Fitting a minibinder to a MerR-type helical domain

This site poses a problem of mixed chemistry. Its helices display methionines, leucines and tyrosines right beside glutamates and arginines, and any partner has to meet both kinds of surface at once. The target is an HTH merR-type domain-containing protein from Bacillota, possibly just one domain of it, and the partner is a 68-residue minibinder. All the structures and binding effects here are predicted by computation, not measured in a laboratory.

The target sequence: MTLLEMSREYGASAEIIHARVVELRAMERAQTDGEAARRLRRRVAELMPMWREMRELAALTARYYERSYHKNEKYTL

The starting binder: MIDFSAMSPEEAIEVIGRLLDEADLSEEKREFLRRQFERLARMVREGEPNPPHLQELFERFVAMLEAQ

Modelled complex:
């Protein structure tokens, strides 16, 4: 698996998480039980950092691919 | 803080796998992280030996595992 392929898979994971968050928020709005609504909000809160990390990993692995494409040039930013 | 630079990529994968198995996680977070773990394991097995980027990927995985 190349870094570019990995970047694409992280991006796809971010899209899946985002769709799940939207779905959970819709389920929360439909809840009549306050405890069930709180559980759904907690699940969303757990997924948001993972969504953010997938987006960051997609960008990070893409940058690693670019650095590898430049024949191991050592960039320190 | 785990020092992944002091171990082989294969050792790091074993350590991370154990941390994942032992962590107290919701079912959704566990399933998600297991998928990400399999990606890292594939990179280690099928990619270049010890590429300079793996340590940061390992560190970020552990950060996701510990985030709540």
């Amino acid at each position: 698996m190349t870094l570019l392929e990995m970047s694409r898979e992280y991006g796809a994971s971010a899209e899946i998480i985002h769709a799940r968050v939207v779905e959970l928020r819709a389920m929360e709005r439909a809840q009549t039980d306050g405890e069930a609504a709180r559980r759904l909000r907690r699940r969303v809160a757990e997924l948001m950092p993972m969504w953010r990390e997938m987006r960051e990993l997609a960008a990070l692995t893409a940058r690693y691919y670019e650095r590898s494409y430049h024949k191991n040039e050592k960039y320190t930013l | 803080m785990i020092d992944f630079s002091a171990m082989s990529p294969e050792e790091a994968i074993e350590v991370i796998g154990r941390l994942l198995d032992e962590a107290d996680l919701s079912e959704e977070k566990r399933e998600f992280l297991r998928r990400q773990f399999e990606r890292l394991a594939r990179m280690v097995r099928e990619g270049e030996p010890n590429p300079p980027h793996l340590q940061e990927l390992f560190e970020r995985f552990v950060a996701m595992l510990e985030a709540q």

The binder faces the target mainly with its second and third helices. We compare each mutant with its parent, the best design up to that point.

We begin in helix 2 with R39L. The arginine forms a salt bridge with target E9 and hydrogen bonds to that residue's backbone and to target S13. The mutant ranks far better and becomes the parent. Leucine gives up those polar links and lies against target M1, M6 and E9, which suggests that a compact nonpolar side chain is worth more here than a charge pair.

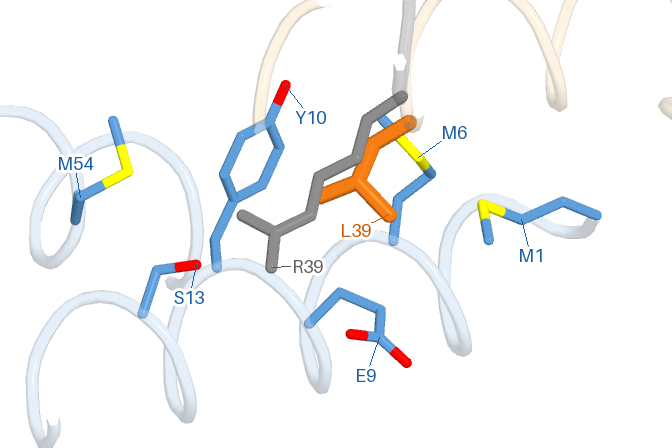
R39L beside target M1, M6, E9, Y10, S13 and M54, with the old side chain gray, the new one orange and target residues blue. The close-ups each come from a single predicted structure, whose polar contacts are dashed; the text goes by what most predictions agree on, which may be fewer bonds.

Next is L39Y+R42M. The leucine touches target M1, M6 and E9, while the arginine, a turn along, touches M1. Predicted binding is much weaker. Both replacements keep those neighbors, and the tyrosine adds a hydrogen bond to target E9, but binder E46 loses its backbone hydrogen bond with target M1. The ring may be too bulky, though we cannot separate the edits.

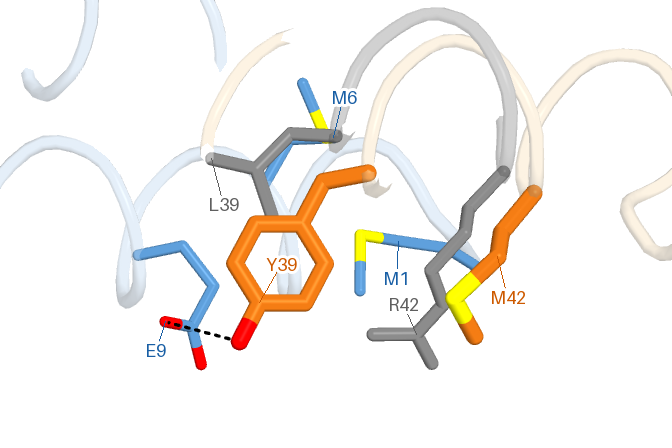
L39Y+R42M with target M1, M6 and E9.

K29E+E46P alters both ends of helix 2. The lysine rests against target E46 and M50, and the binder's own E46 makes that backbone bond to target M1. This mutant ranks far worse, and it cannot be placed reliably on the target. Plausibly the new glutamate repels target E46, or the proline, which has no backbone NH, disrupts the helix end.

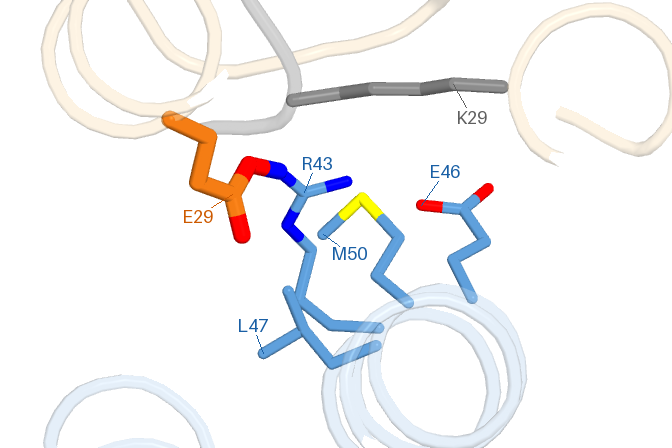
K29E with target R43, E46, L47 and M50.

Now consider M43Y+H53L. The methionine in helix 2 touches target L3 and M6, and the histidine in helix 3 touches target Y64. The pair is predicted to be very helpful, and we carry both edits forward. Keeping the old contacts, the tyrosine extends to target M1 and the leucine to target L3 and L60. Broader nonpolar coverage is a likely reason, with neither edit's share established.

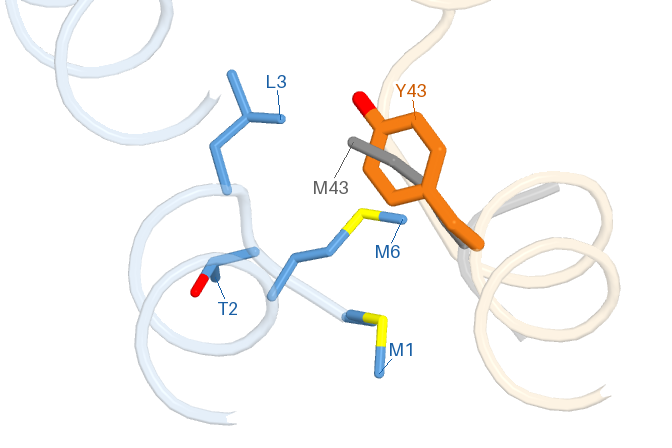
M43Y with target M1, T2, L3 and M6.

L53F+R60Y lies within helix 3. The leucine contacts target L3, L60 and Y64, and the arginine forms salt bridges with target E53 and E56. The result ranks far below the parent. Phenylalanine meets target L3, M6, T61 and Y64, while tyrosine hydrogen bonds to target E56 and touches target L57. A neutral hydroxyl is probably a poor substitute for a positive charge beside these glutamates, and the larger ring at 53 may also strain the fit.

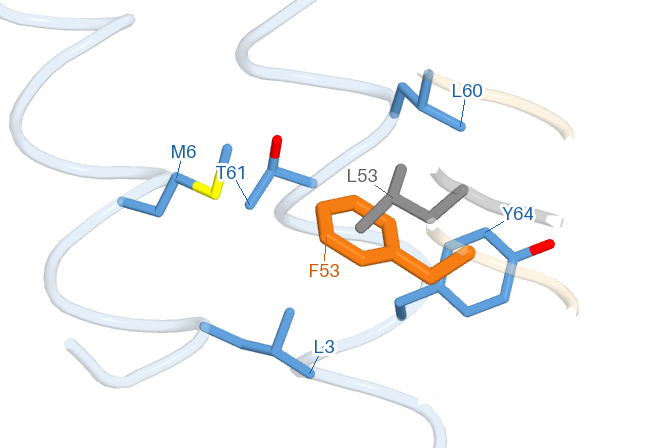
L53F with target L3, M6, L60, T61 and Y64.

L39I swaps one isomer for another. In the current parent, the leucine touches target M1, E9 and Y10. Predicted binding is weaker, so leucine stays. Isoleucine trades target M1 for M6, and its branch close to the backbone may fit this spot less comfortably.

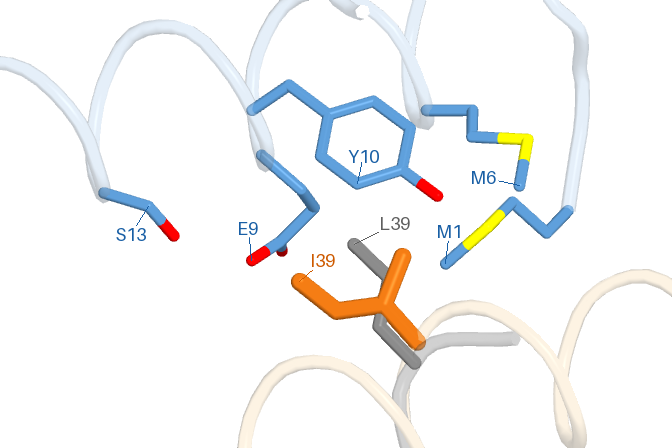
L39I with target M1, M6, E9, Y10 and S13.

E28K+R42Y+E56F+L57I spans both helices. Binder E28 pairs with target R20 and R43, touches target L47 and sits near target E46. Binder R42, E56 and L57 touch target M1, L60 and M6, respectively. The combination is predicted to be very harmful. The new rings keep the old partners, but the isoleucine makes only glancing contacts, and the lysine puts a positive charge near target R43. Turning attraction into repulsion likely contributes.

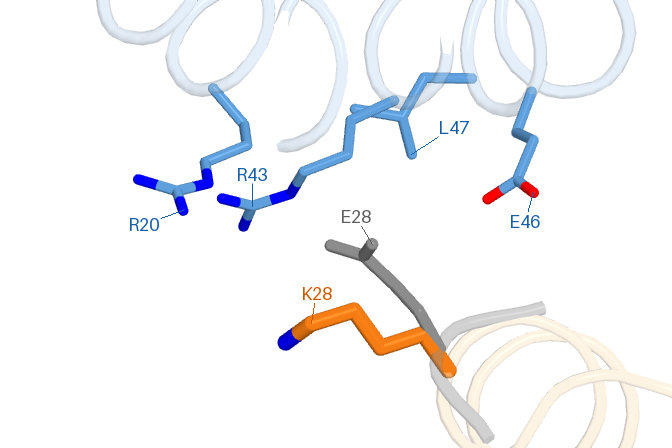
E28K with target R20, R43, E46 and L47.

E28D+F32Y+Q36S+L39I runs along helix 2. Binder E28 pairs with target R20 and R43, and F32 touches target I17, M50 and M54. The glutamine hydrogen bonds to target S13 and touches M54, and the leucine meets target M1, E9 and Y10. This mutant ranks better, and all four edits enter the parent.

The aspartate keeps the salt bridge to target R43 but not R20. The tyrosine spreads over target I16, I17, R20, L47 and M50, the serine retains target M54, and the isoleucine again trades target M1 for M6. Since L39I alone ranks worse, the gain presumably comes from the other edits or from how the four fit together.

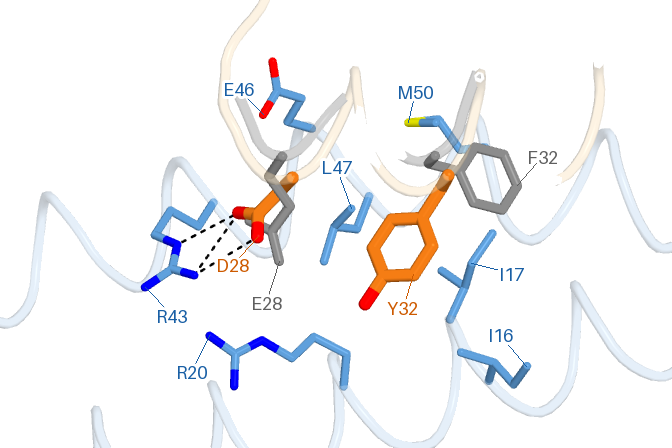
E28D+F32Y with target I16, I17, R20, R43, E46, L47 and M50.

In Y32I+S36D+Y43A+P52R, binder Y32 starts on that broad patch and S36 on target M54. Binder Y43 covers target M1, L3 and M6, and the proline just grazes target Y64. The set is predicted to be harmless, and the parent stays. The isoleucine keeps only target I17 and M50, and the alanine only target M6. However, the aspartate hydrogen bonds to target S13, and binder R35 gains a salt bridge to target E9. Those links may offset the lost coverage, or the tyrosines may matter less than their size suggests.

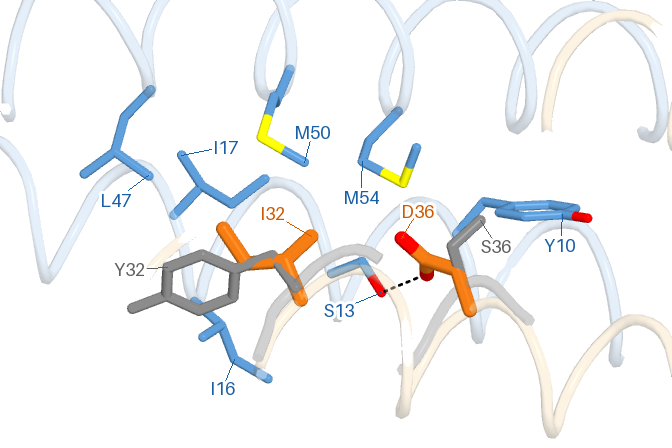
Y32I+S36D with target Y10, S13, I16, I17, L47, M50 and M54.

We turn to R35D+R42S+L57I+R60V. Binder R35 brushes target I16, and R42 touches target M1 and pairs with E9. Binder L57 touches target M6, while R60 bridges target E53 and E56 and lies against target L57. Predicted binding is far weaker. The binder adopts a different pose, with its isoleucine on target M50, its valine on target I17, and positions 35 and 42 out of steady contact. Removing three arginines may spoil the charge matching that aligns the helices.

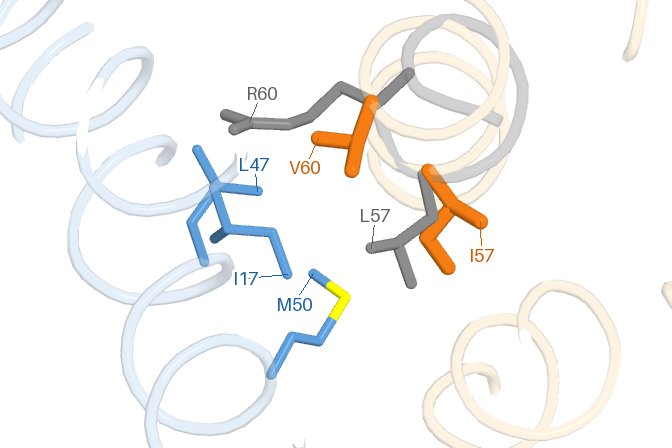
L57I+R60V with target I17, L47 and M50, the old binder laid onto the new pose.

In L40V+R60L, the original leucine only skims target M6 and Y10, while the arginine holds its salt bridges to target E53 and E56. The mutant ranks far worse. Valine skims the same residues, and the new leucine at 60 still touches target L57 but cannot pair with the glutamates. The missing charge is the likelier cause, although valine is also a poorer helix former.

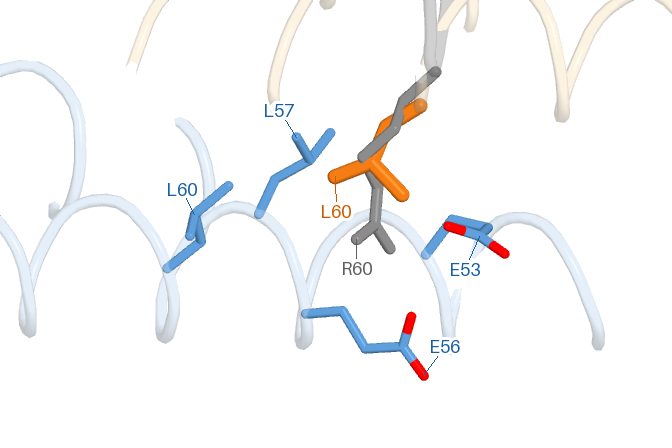
R60L with target E53, E56, L57 and L60.

L53H+E56L replaces a leucine that now contacts target L60, T61 and Y64, and a glutamate that leans on target L60. The pair is predicted to be harmful. Histidine keeps only target Y64, the leucine at 56 hardly reaches the surface, and binder N50 loses its contact with Y64. Thinner coverage of this largely nonpolar patch would explain the result.

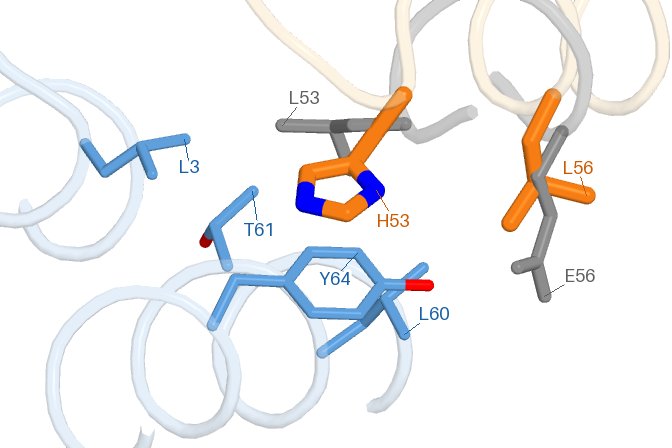
L53H+E56L with target L3, L60, T61 and Y64.

R42Q changes the arginine that touches target M1 and forms a salt bridge with target E9. Predicted binding is about the same, and the parent keeps its arginine. Glutamine holds the contact with M1 without the charge, so this salt bridge appears to contribute little.

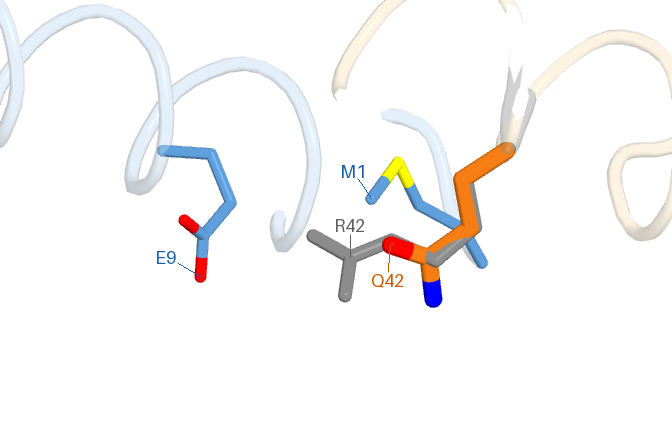
R42Q with target M1 and E9.

With I39M we return to the isoleucine against target M6, E9 and Y10. The mutant ranks worse. Methionine keeps these neighbors and adds target M1, and binder R35 gains polar links to target E9 and S13, while binder E46 loses its packing against M1. The contacts do not readily explain the outcome, though ordering a flexible side chain may carry a cost.

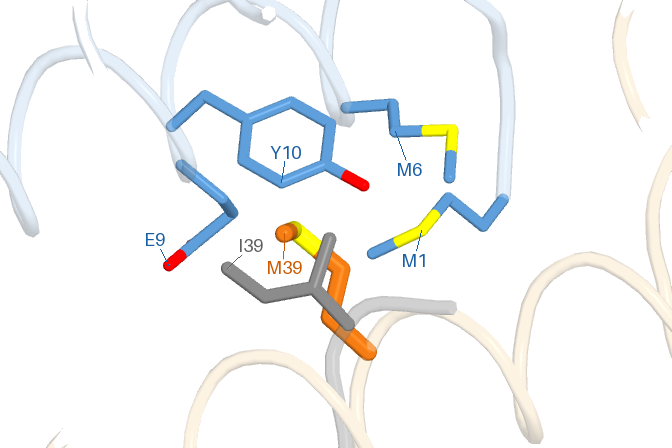
I39M with target M1, M6, E9 and Y10.

Now take D28P+R35A+I39M+Y43R. The aspartate pairs with target R43, the arginine brushes target I16, the isoleucine meets target M6, E9 and Y10, and the tyrosine covers target M1, L3 and M6. Predicted binding is much weaker. Proline loses the salt bridge, alanine has no lasting contact, and methionine again adds target M1. The new arginine touches target L3 and M6 and hydrogen bonds to the backbone of M1. Losing the acid at 28 may compound the cost already seen for I39M.

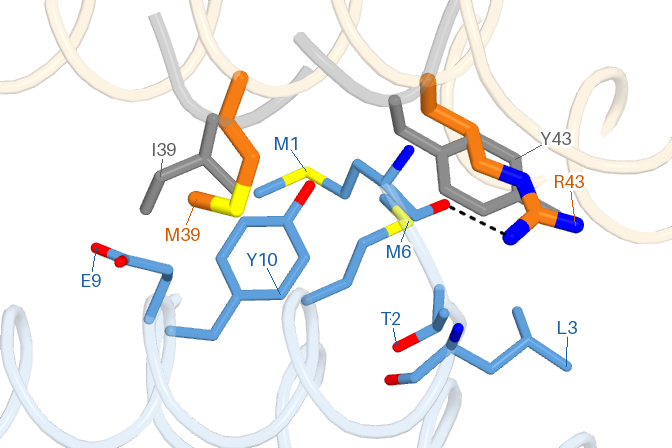
I39M+Y43R with target M1, T2, L3, M6, E9 and Y10.

S36F changes the serine that touches target M54 from the middle of helix 2. The edit is predicted to be harmful. The ring reaches target Y10 and L57, but binder Y32 leaves target I16, I17 and R20 and meets target E53. A large side chain here seems to make its contacts at a neighbor's expense.

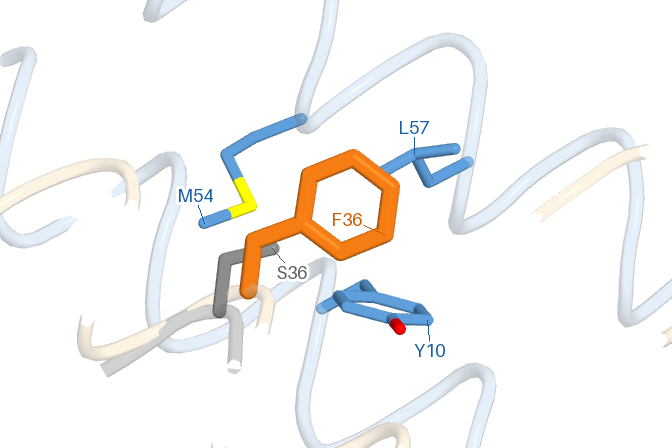
S36F with target Y10, M54 and L57.

In Y32I+R45E, the tyrosine lies across target I16, I17, R20, L47 and M50, and the arginine has no consistent target partner. The mutant ranks about level with the parent and is not carried forward. Isoleucine keeps target I17 and M50, the glutamate stays out of contact, and binder R35 settles against target I16. A smaller hydrophobic residue appears sufficient at 32.

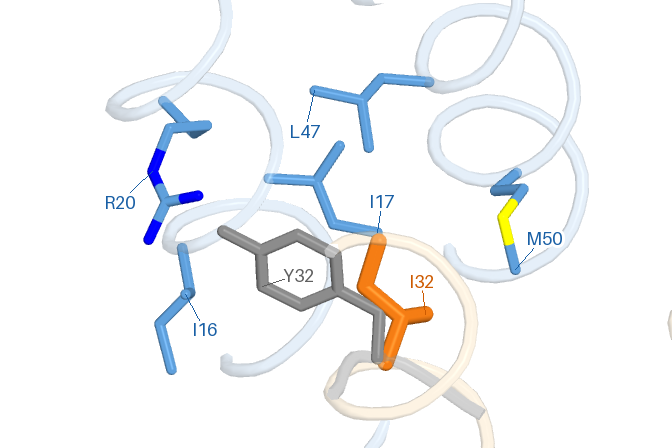
Y32I with target I16, I17, R20, L47 and M50.

The best design overall is the eighth mutant, which differs from the start by E28D+F32Y+Q36S+R39I+M43Y+H53L. It ranks far better than the start, and its interface is predicted with confidence.

Its sequence: MIDFSAMSPEEAIEVIGRLLDEADLSEDKREYLRRSFEILARYVREGEPNPPLLQELFERFVAMLEAQ

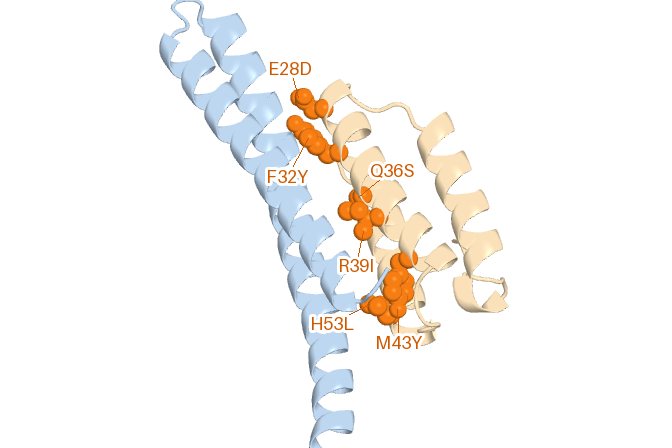
The whole final complex, with the target pale blue, the binder pale orange and the side chains that differ from the start as orange spheres.

So what does this target want? The predictions favor nonpolar coverage flanked by well-placed charges. The clearest case is binder position 39, beside target M6, E9 and Y10, which prefers a compact aliphatic side chain. In single edits, leucine outranks arginine and isoleucine, and isoleucine outranks methionine, so the best design's isoleucine need not be ideal. The predictions also favor leucine at 53 against target L60 and Y64, a hydrophobic residue at 32 over target I17 and M50, and a small residue at 36. Tyrosine at 43 covers the start of the target chain, though alanine is tolerated in one combination.

Among the charges, the predictions favor arginine at binder position 60, facing target E53 and E56, and an acid at 28, facing target R43. Every mutant lacking either ranks far worse, although each carries other edits too. The charge at binder position 42 appears dispensable. The predictions argue against a bulky ring at 36 and, less certainly because the edits come in groups, against rings at 39 and 53, reversed charges at 28 and 29, and prolines at the ends of helix 2.